The target, a SiaC family regulatory phosphoprotein domain-containing protein from Cytophagales: MENFVIANQRNLTFPQVYLDVDSGKCQIAGNSYMENAPDFYRPILDWITQYIDQYQGELFWDFNLDYYNSCSKKMLIMIVKKLCNYKSSGGNAAIQWYYYPEDQTMLEDVEDLKMFTKISIKTIAHKTGRLALRMPPPNLPNINC

The starting design, a 63-residue minibinder: MPKLSKQEYRALSRILAVMIEGADSLEEGLEEFKEQLKEAGIDDEEIFQKIKEIALKILKERQ

In silico complex, binder last:
């Protein structure tokens, strides 16, 4: 199997993705506003399944998201649930989740996810607030999947 | 009586609301969540119905 890479820095509708076969280090970073989140995330879910089936290796997941819509949020839950199932079966999985201190909604989302999946997630506060690092999110329509 | 805290009910209800929004139908979102809840060791219809009630209220308030 191959590494999975999406490195589009100029498209604000989907995140950067780096899934590394050799190390098991995986990152999703940036914004996730796409309309068809299942189509974007399905290959990522398939990569996790294939990695577990072929290697039974360690998986280190790093979530560094600025924003996500409801469709993306469901798919992120499914990723974490796969990692939880792997850990429950005897696998080694670890999750880090970055958040901006002013974004308590994201922190609440991660705490809810910990309660739902029962996997430990290390929350890491960015040292600089969102307003200093990036533009505010645009007023996007609420998109239901 | 189920032994979930108020915070746990609210957290699970927010998760269910997201799963419903991301599903093709209300029924599919409910079924998927119920199966995930069972895998987490919660196989209790009264707990599920309470979570469902709160989640549907959350979704109605977002309209």
């Amino acid at each position: 199997m191959e590494n999975f890479v999406i490195a589009n820095q100029r498209n604000l509708t989907f995140p950067q993705v780096y899934l590394d076969v050799d190390s098991g280090k995986c990152q999703i970073a940036g914004n996730s506003y796409m309309e068809n989140a299942p189509d974007f995330y399905r290959p990522i879910l398939d990569w996790i399944t294939q990695y577990i089936d072929q290697y039974q290796g360690e998986l280190f997941w790093d979530f560094n998201l600025d924003y996500y819509n409801s469709c993306s949020k469901k798919m992120l839950i499914m990723i974490v649930k796969k990692l939880c199932n792997y850990k429950s079966s005897g696998g080694n999985a670890a999750i880090q989740w970055y958040y901006y201190p002013e974004d308590q909604t994201m922190l609440e989302d991660v705490e809810d996810l910990k309660m739902f999946t029962k996997i430990s997630i290390k929350t890491i506060a960015h040292k600089t607030g969102r307003l200093a690092l990036r533009m505010p999110p645009p007023n996007l329509p609420n998109i239901n999947c | 009586m189920p032994k979930l805290s108020k915070q746990e009910y609210r957290a699970l209800s927010r998760i269910l609301a997201v799963m419903i929004e991301g599903a093709d139908s209300l029924e599919e979102g409910l079924e998927e969540f119920k199966e995930q809840l069972k895998e987490a060791g919660i196989d209790d219809e009264e707990i599920f119905q309470k979570i469902k009630e709160i989640a549907l209220k959350i979704l109605k308030e977002r309209q």

The site is a largely helical surface of the target, where nonpolar Ile77, Leu113, Met115 and Phe116 lie among Lys73, Lys74, Lys81, Glu108 and Asp112. The binder meets it with its first two helices. Below, residues numbered 70 and above are the target's, and all lower numbers are the binder's. Every structure and outcome here is a computed prediction, untested by experiment.

Each mutant is compared with the parent sequence, the best design up to that point.

## Mutant 1: L12N, I15Y, M19Q

In helix 1, Leu12 and Met19 rest on Phe116, while Ile15 touches Ile77, Asp112, Leu113 and Phe116. Predicted binding is much weaker, and the parent sequence stays. No reliable pose emerges, probably because two polar amides and a bulky phenol suit this nonpolar patch poorly.

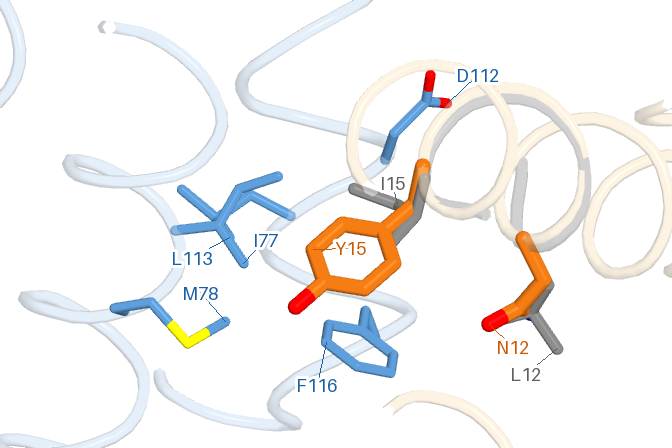
I15Y and L12N, overlaid on the parent's pose near Ile77, Leu113 and Phe116, with old side chains gray, new ones orange and target residues blue. Throughout, dashed lines are the polar contacts of just the one model drawn; the description keeps to bonds found in a majority of the models.

## Mutant 2: Q7E

Gln7, early in helix 1, lies against Met115. Predicted binding is essentially unchanged, and the edit is not kept. Glu7 only grazes Met115, suggesting that this contact matters little.

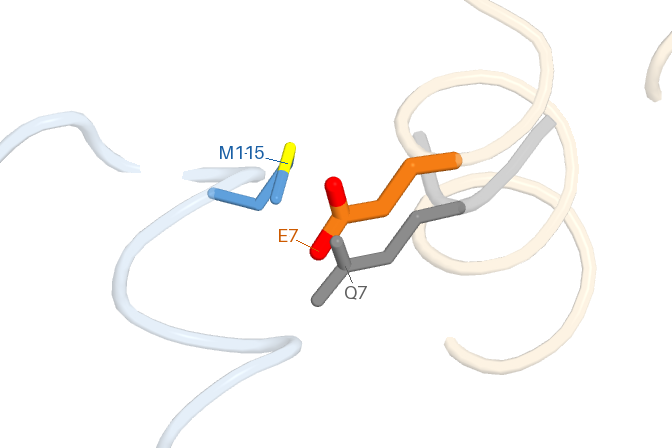
Q7E beside Met115.

## Mutant 3: A40S

Ala40 in helix 2 hardly reaches Phe116 and Lys118. The modelled interface improves, and this mutant becomes the parent sequence. Ser40 hydrogen-bonds to Lys81 and the Phe116 backbone, and new hydrogen bonds join the Gln36 backbone to Lys81 and Glu39 to Asn85. A small hydroxyl seems to satisfy polar groups that a methyl cannot, although Met19 loses Phe116.

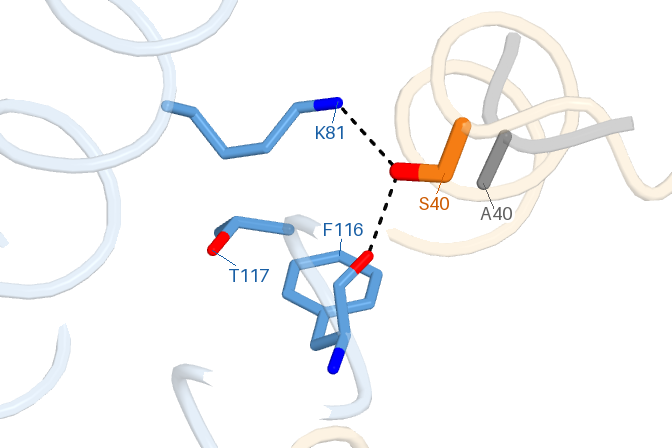
A40S with Lys81, Phe116 and Thr117.

## Mutant 4: I15V, F33W

Ile15 sits amid Ile77, Asp112, Leu113 and Phe116, and Phe33 in helix 2 leans on Phe116. The mutant is expected to be a weaker binder and is dropped. Trp33 adds contact with Lys81, but Val15 no longer reaches Asp112 or Leu113. Either a gap left by valine or crowding by tryptophan could be responsible.

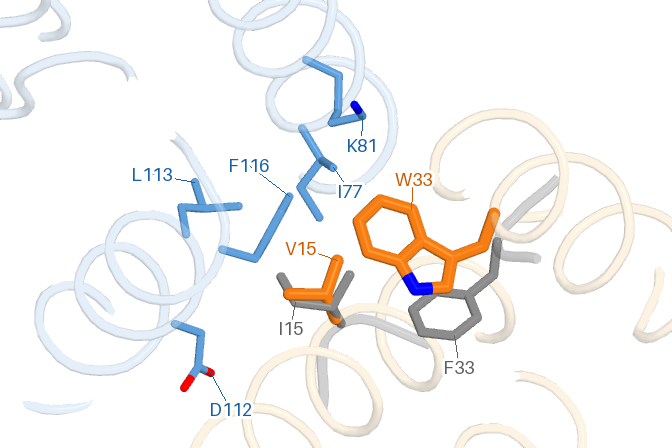
I15V and F33W among Ile77, Lys81, Leu113 and Phe116.

## Mutant 5: Q7L

Gln7 now only brushes Met115. The modelled interface is about as good as before, so the parent sequence stands. Leucine comes no closer, apparently leaving its nonpolar surface unused.

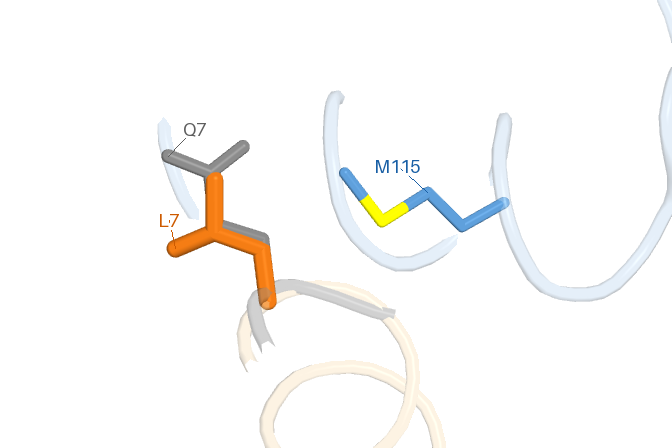
Q7L beside Met115.

## Mutant 6: A11S, S40A

Ala11 in helix 1 nestles against Asp112 and Met115, while Ser40 bonds to Lys81 and the Phe116 backbone. Predicted binding is weaker, and neither edit survives. Ser11 gains a hydrogen bond to Asp112, but both Ser40 bonds and the Glu39–Asn85 bond vanish. Undoing A40S may be explanation enough, leaving serine's merit at position 11 uncertain.

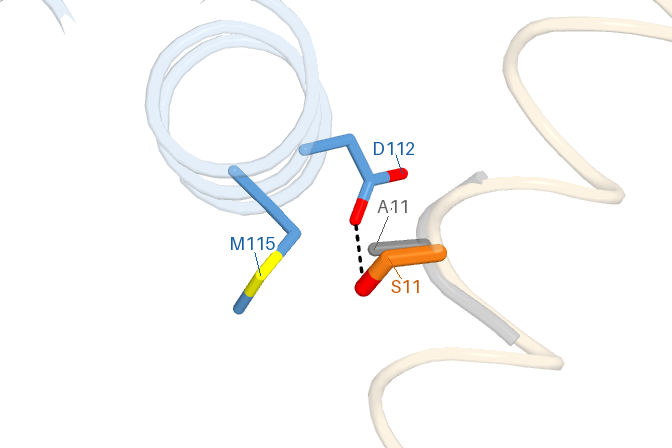
A11S with Asp112 and Met115.

## Mutant 7: Q7E, R10K, Q36M

Gln7 skims Met115, and Arg10 has no lasting target contact. Gln36 in helix 2 touches Lys81 and Phe116, its backbone bonding to Lys81. This mutant is expected to be a stronger binder, and all three edits carry forward.

Met36 loses the backbone bond but reaches Ile77 as well as Lys81 and Phe116. Met19 gains Lys74 and Ile77, and Ala23 gains Lys74, while Arg14 loses Glu108. Since Q7E was neutral earlier and Lys10 makes no steady contact, added nonpolar packing by Met36 is a plausible cause, though it is never tested alone.

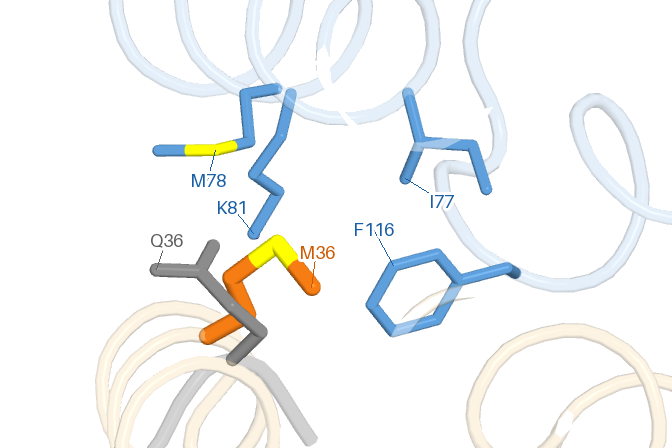
Q36M with Ile77, Met78, Lys81 and Phe116.

## Mutant 8: A11G, L12F, E39R

Ala11 touches Asp112 and Met115, Leu12 touches Phe116, and Glu39 in helix 2 hydrogen-bonds to Asn85. The modelled interface deteriorates, and the edits are discarded. Phe12 adds Met115, but Gly11 loses nearly all contact, and Arg39 meets Asn85 without bonding. These losses, perhaps with glycine loosening the helix, may outweigh the extra packing.

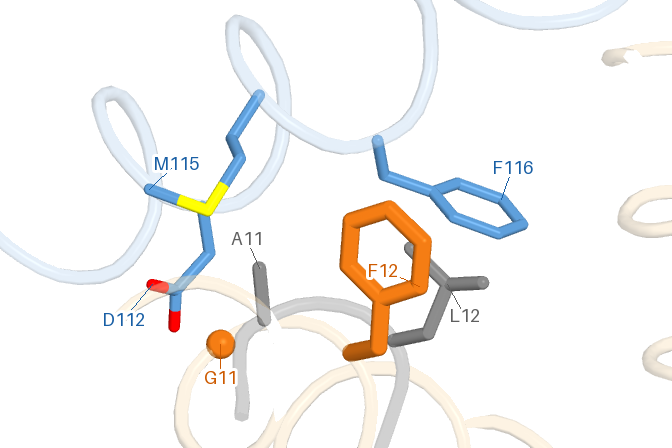
L12F and A11G near Asp112, Met115 and Phe116.

## Mutant 9: E46K

Glu46 in helix 3 has no steady partner on the target. Predicted binding holds roughly level, and the parent sequence is retained. Lys46 also stays clear, which probably explains why reversing the charge matters little, even though Ala23 and Phe33 lose contacts.

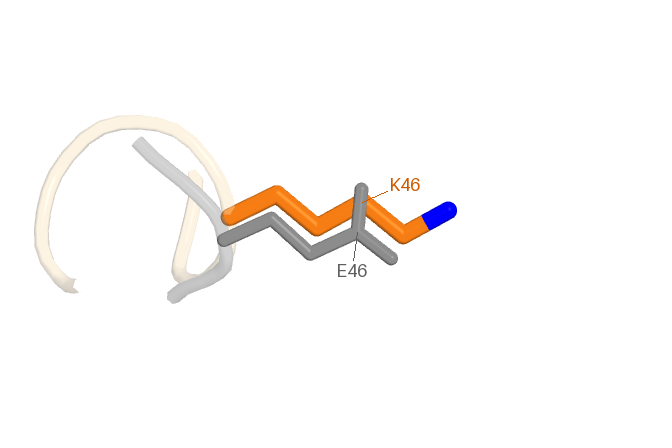
E46K, with no target residue close enough to draw.

## Mutant 10: R14Y

Arg14 in helix 1 lies against Asp112 and forms a salt bridge with it. Predicted binding is weaker, so arginine stays. Tyr14 still touches Asp112 but cannot pair with its charge, suggesting that the salt bridge counts for more than bulk.

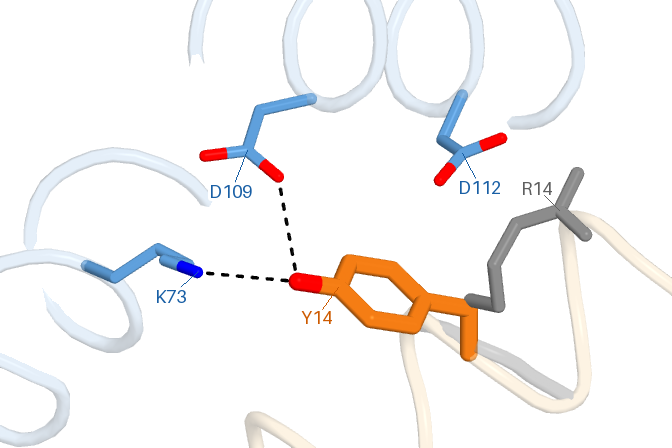
R14Y with Lys73, Asp109 and Asp112.

## Mutant 11: L12I, D24E

Leu12 rests on Phe116, while Asp24, in the loop after helix 1, has no regular target contact. The modelled interface improves, giving a new parent sequence. Ile12 keeps Phe116, Glu24 remains free, and Glu21 now meets Ser70. These small differences do not clearly explain the gain or assign it to either edit.

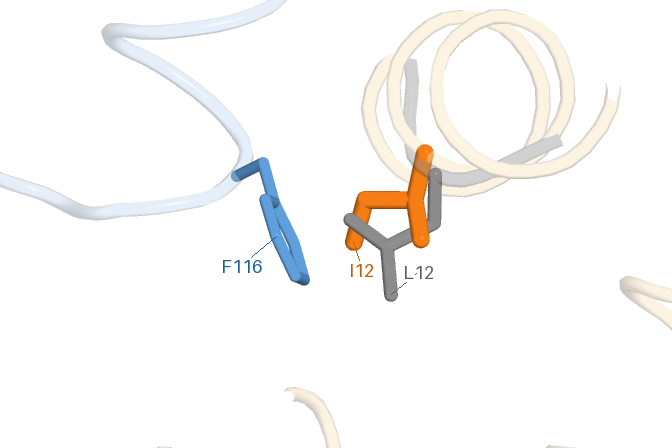
L12I against Phe116.

## Mutant 12: R14N, E39S, S40E

Arg14 now bridges both Glu108 and Asp112, while Glu39 and Ser40 hydrogen-bond to Asn85 and Lys81 respectively. A weaker binder is expected, and the edits are set aside. Ser39 bonds to Lys81 and Asn85, and Glu40 forms a salt bridge with Lys81, but Asn14 offers Asp112 a neutral hydrogen bond. The new links may not repay the loss of arginine's charge.

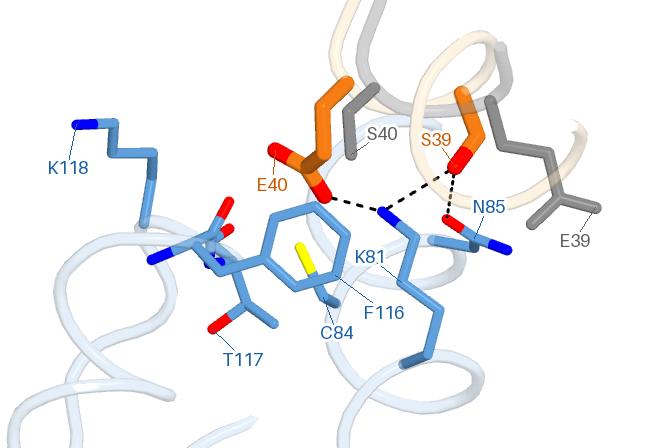
S40E and E39S near Lys81, Asn85 and Phe116.

## Mutant 13: E8P, E32D, S40V

Glu8 in helix 1 touches Met115 and pairs with Lys118, Glu32 in helix 2 pairs with Lys74, and Ser40 bonds to Lys81. The modelled interface deteriorates sharply, and the parent sequence remains. Asp32 keeps its salt bridge, but Pro8 barely meets Met115, and Val40 trades the hydrogen bond for contact with Phe116. Two lost polar links and proline's strain on the helix could all contribute.

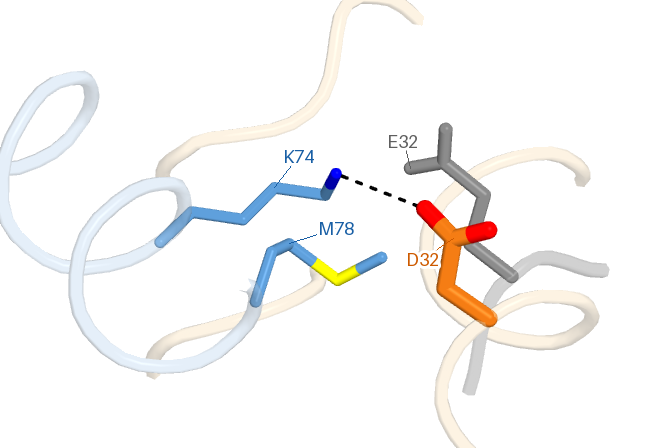
E32D with Lys74 and Met78.

## Mutant 14: V18N, M19R

Late in helix 1, Val18 contacts Lys73 and Ile77, and Met19 contacts Lys74, Ile77 and Met78. Predicted binding is far weaker, and both edits are rejected. No dependable pose is found. The pair likely strips nonpolar cover from Ile77 while bringing positive charge near two lysines.

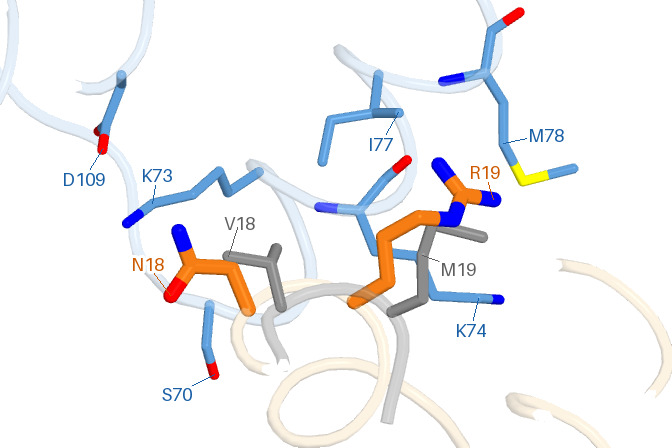
V18N and M19R, overlaid on the parent's pose near Lys73, Lys74, Ile77 and Met78.

## Mutant 15: V18L, A23V

Val18 lies on Lys73 and Ile77, and the loop residue Ala23 on Lys74. This mutant is expected to bind more weakly and goes no further. Leu18 additionally reaches Asp109, but Val23 scarcely touches Lys74, and the Glu28–Lys74 salt bridge and Met19–Met78 contact disappear. The larger side chains may disturb a close fit.

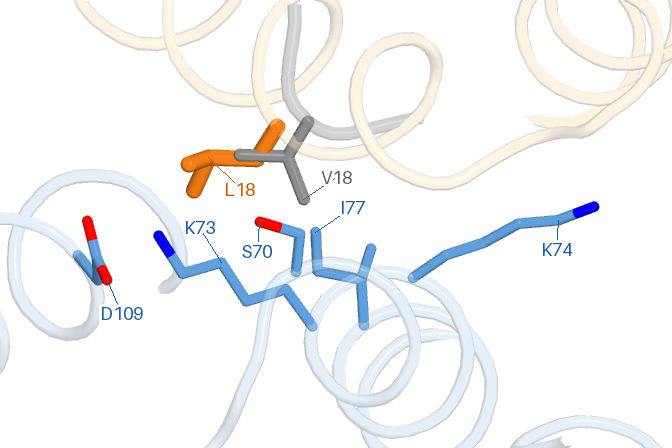
V18L with Lys73, Ile77 and Asp109.

## Mutant 16: R14L, F33T

Arg14 pairs with Glu108 and Asp112, and Phe33 packs against Phe116. Much weaker binding is predicted, leaving the parent sequence in place. Leu14 just grazes Asp112, and Thr33 has no stable target contact. Losing charge pairing and aromatic packing together probably accounts for the steep decline.

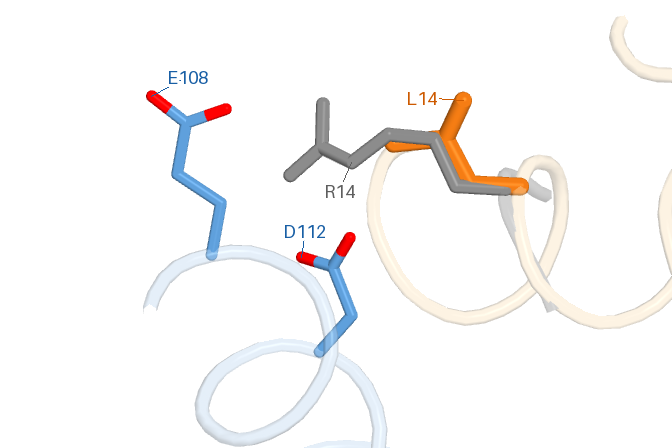
R14L with Glu108 and Asp112.

## Mutant 17: E7S, E39W

Glu7 touches Met115, and Glu39 hydrogen-bonds to Asn85. The modelled interface deteriorates markedly, and neither edit is adopted. Ser7 hardly meets Met115, and Trp39 lies on Asn85 without the bond. Given position 7's earlier tolerance, a large ring at this polar edge is the likelier cause, though the edits are not separated.

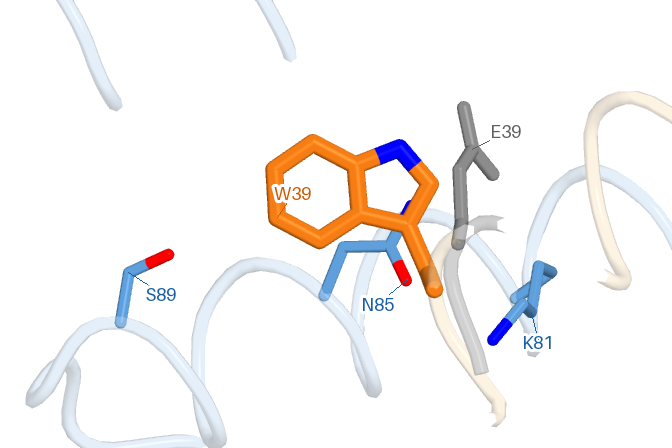
E39W near Lys81, Asn85 and Ser89.

## Mutant 18: I12W, L37N

Ile12 sits on Phe116, which Leu37 in helix 2 only just reaches. Predicted binding is weaker, and the parent sequence is kept. Both new residues touch Phe116, Asn37 bonds to Lys81, and Ser40 replaces Glu39 as the partner of Asn85. The contacts offer no clear explanation, although losing leucine may weaken the binder's own core.

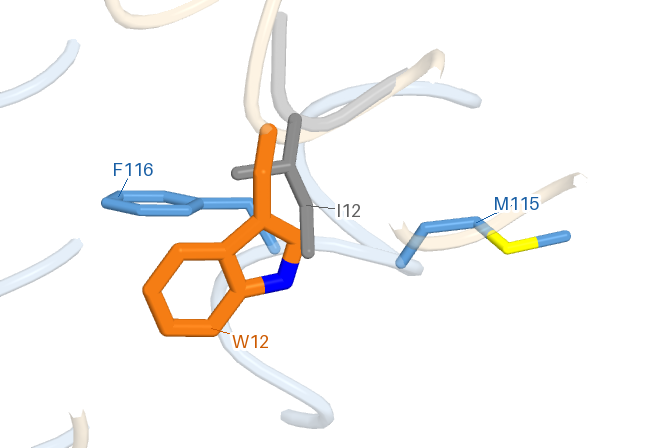
I12W with Met115 and Phe116.

## The final design

The best design overall is mutant 11: MPKLSKEEYKAISRILAVMIEGAESLEEGLEEFKEMLKESGIDDEEIFQKIKEIALKILKERQ

It carries Q7E, R10K, L12I, D24E, Q36M and A40S. Its interface is confidently modelled, and predicted binding is much stronger than at the start.

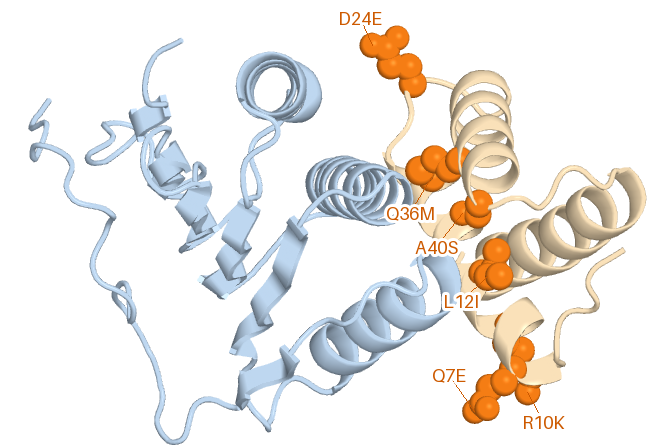
The final complex, with the target pale blue, the binder pale orange and side chains changed from the start as orange spheres.

## What the target wants

The predictions favor a nonpolar center over the target's Ile77, Met78, Leu113 and Phe116, supplied by the binder's Ile12, Ile15, Val18, Met19, Phe33 and Met36, with a small Ala11 against Met115.

Around it, they favor complementary polar groups: a positive Arg14 for Glu108 and Asp112, and a small hydroxyl at position 40 for Lys81. These two have support from single edits. The model also pairs Glu28 and Glu32 with Lys74, Glu8 with Lys118, and Glu39 with Asn85. Positions 7 and 46 tolerate the single edits tried.

Removing the charge at position 14 is best avoided. Combined edits also caution against polar residues in the center, extra bulk at positions 12, 18, 23 and 39, and glycine or proline in helix 1.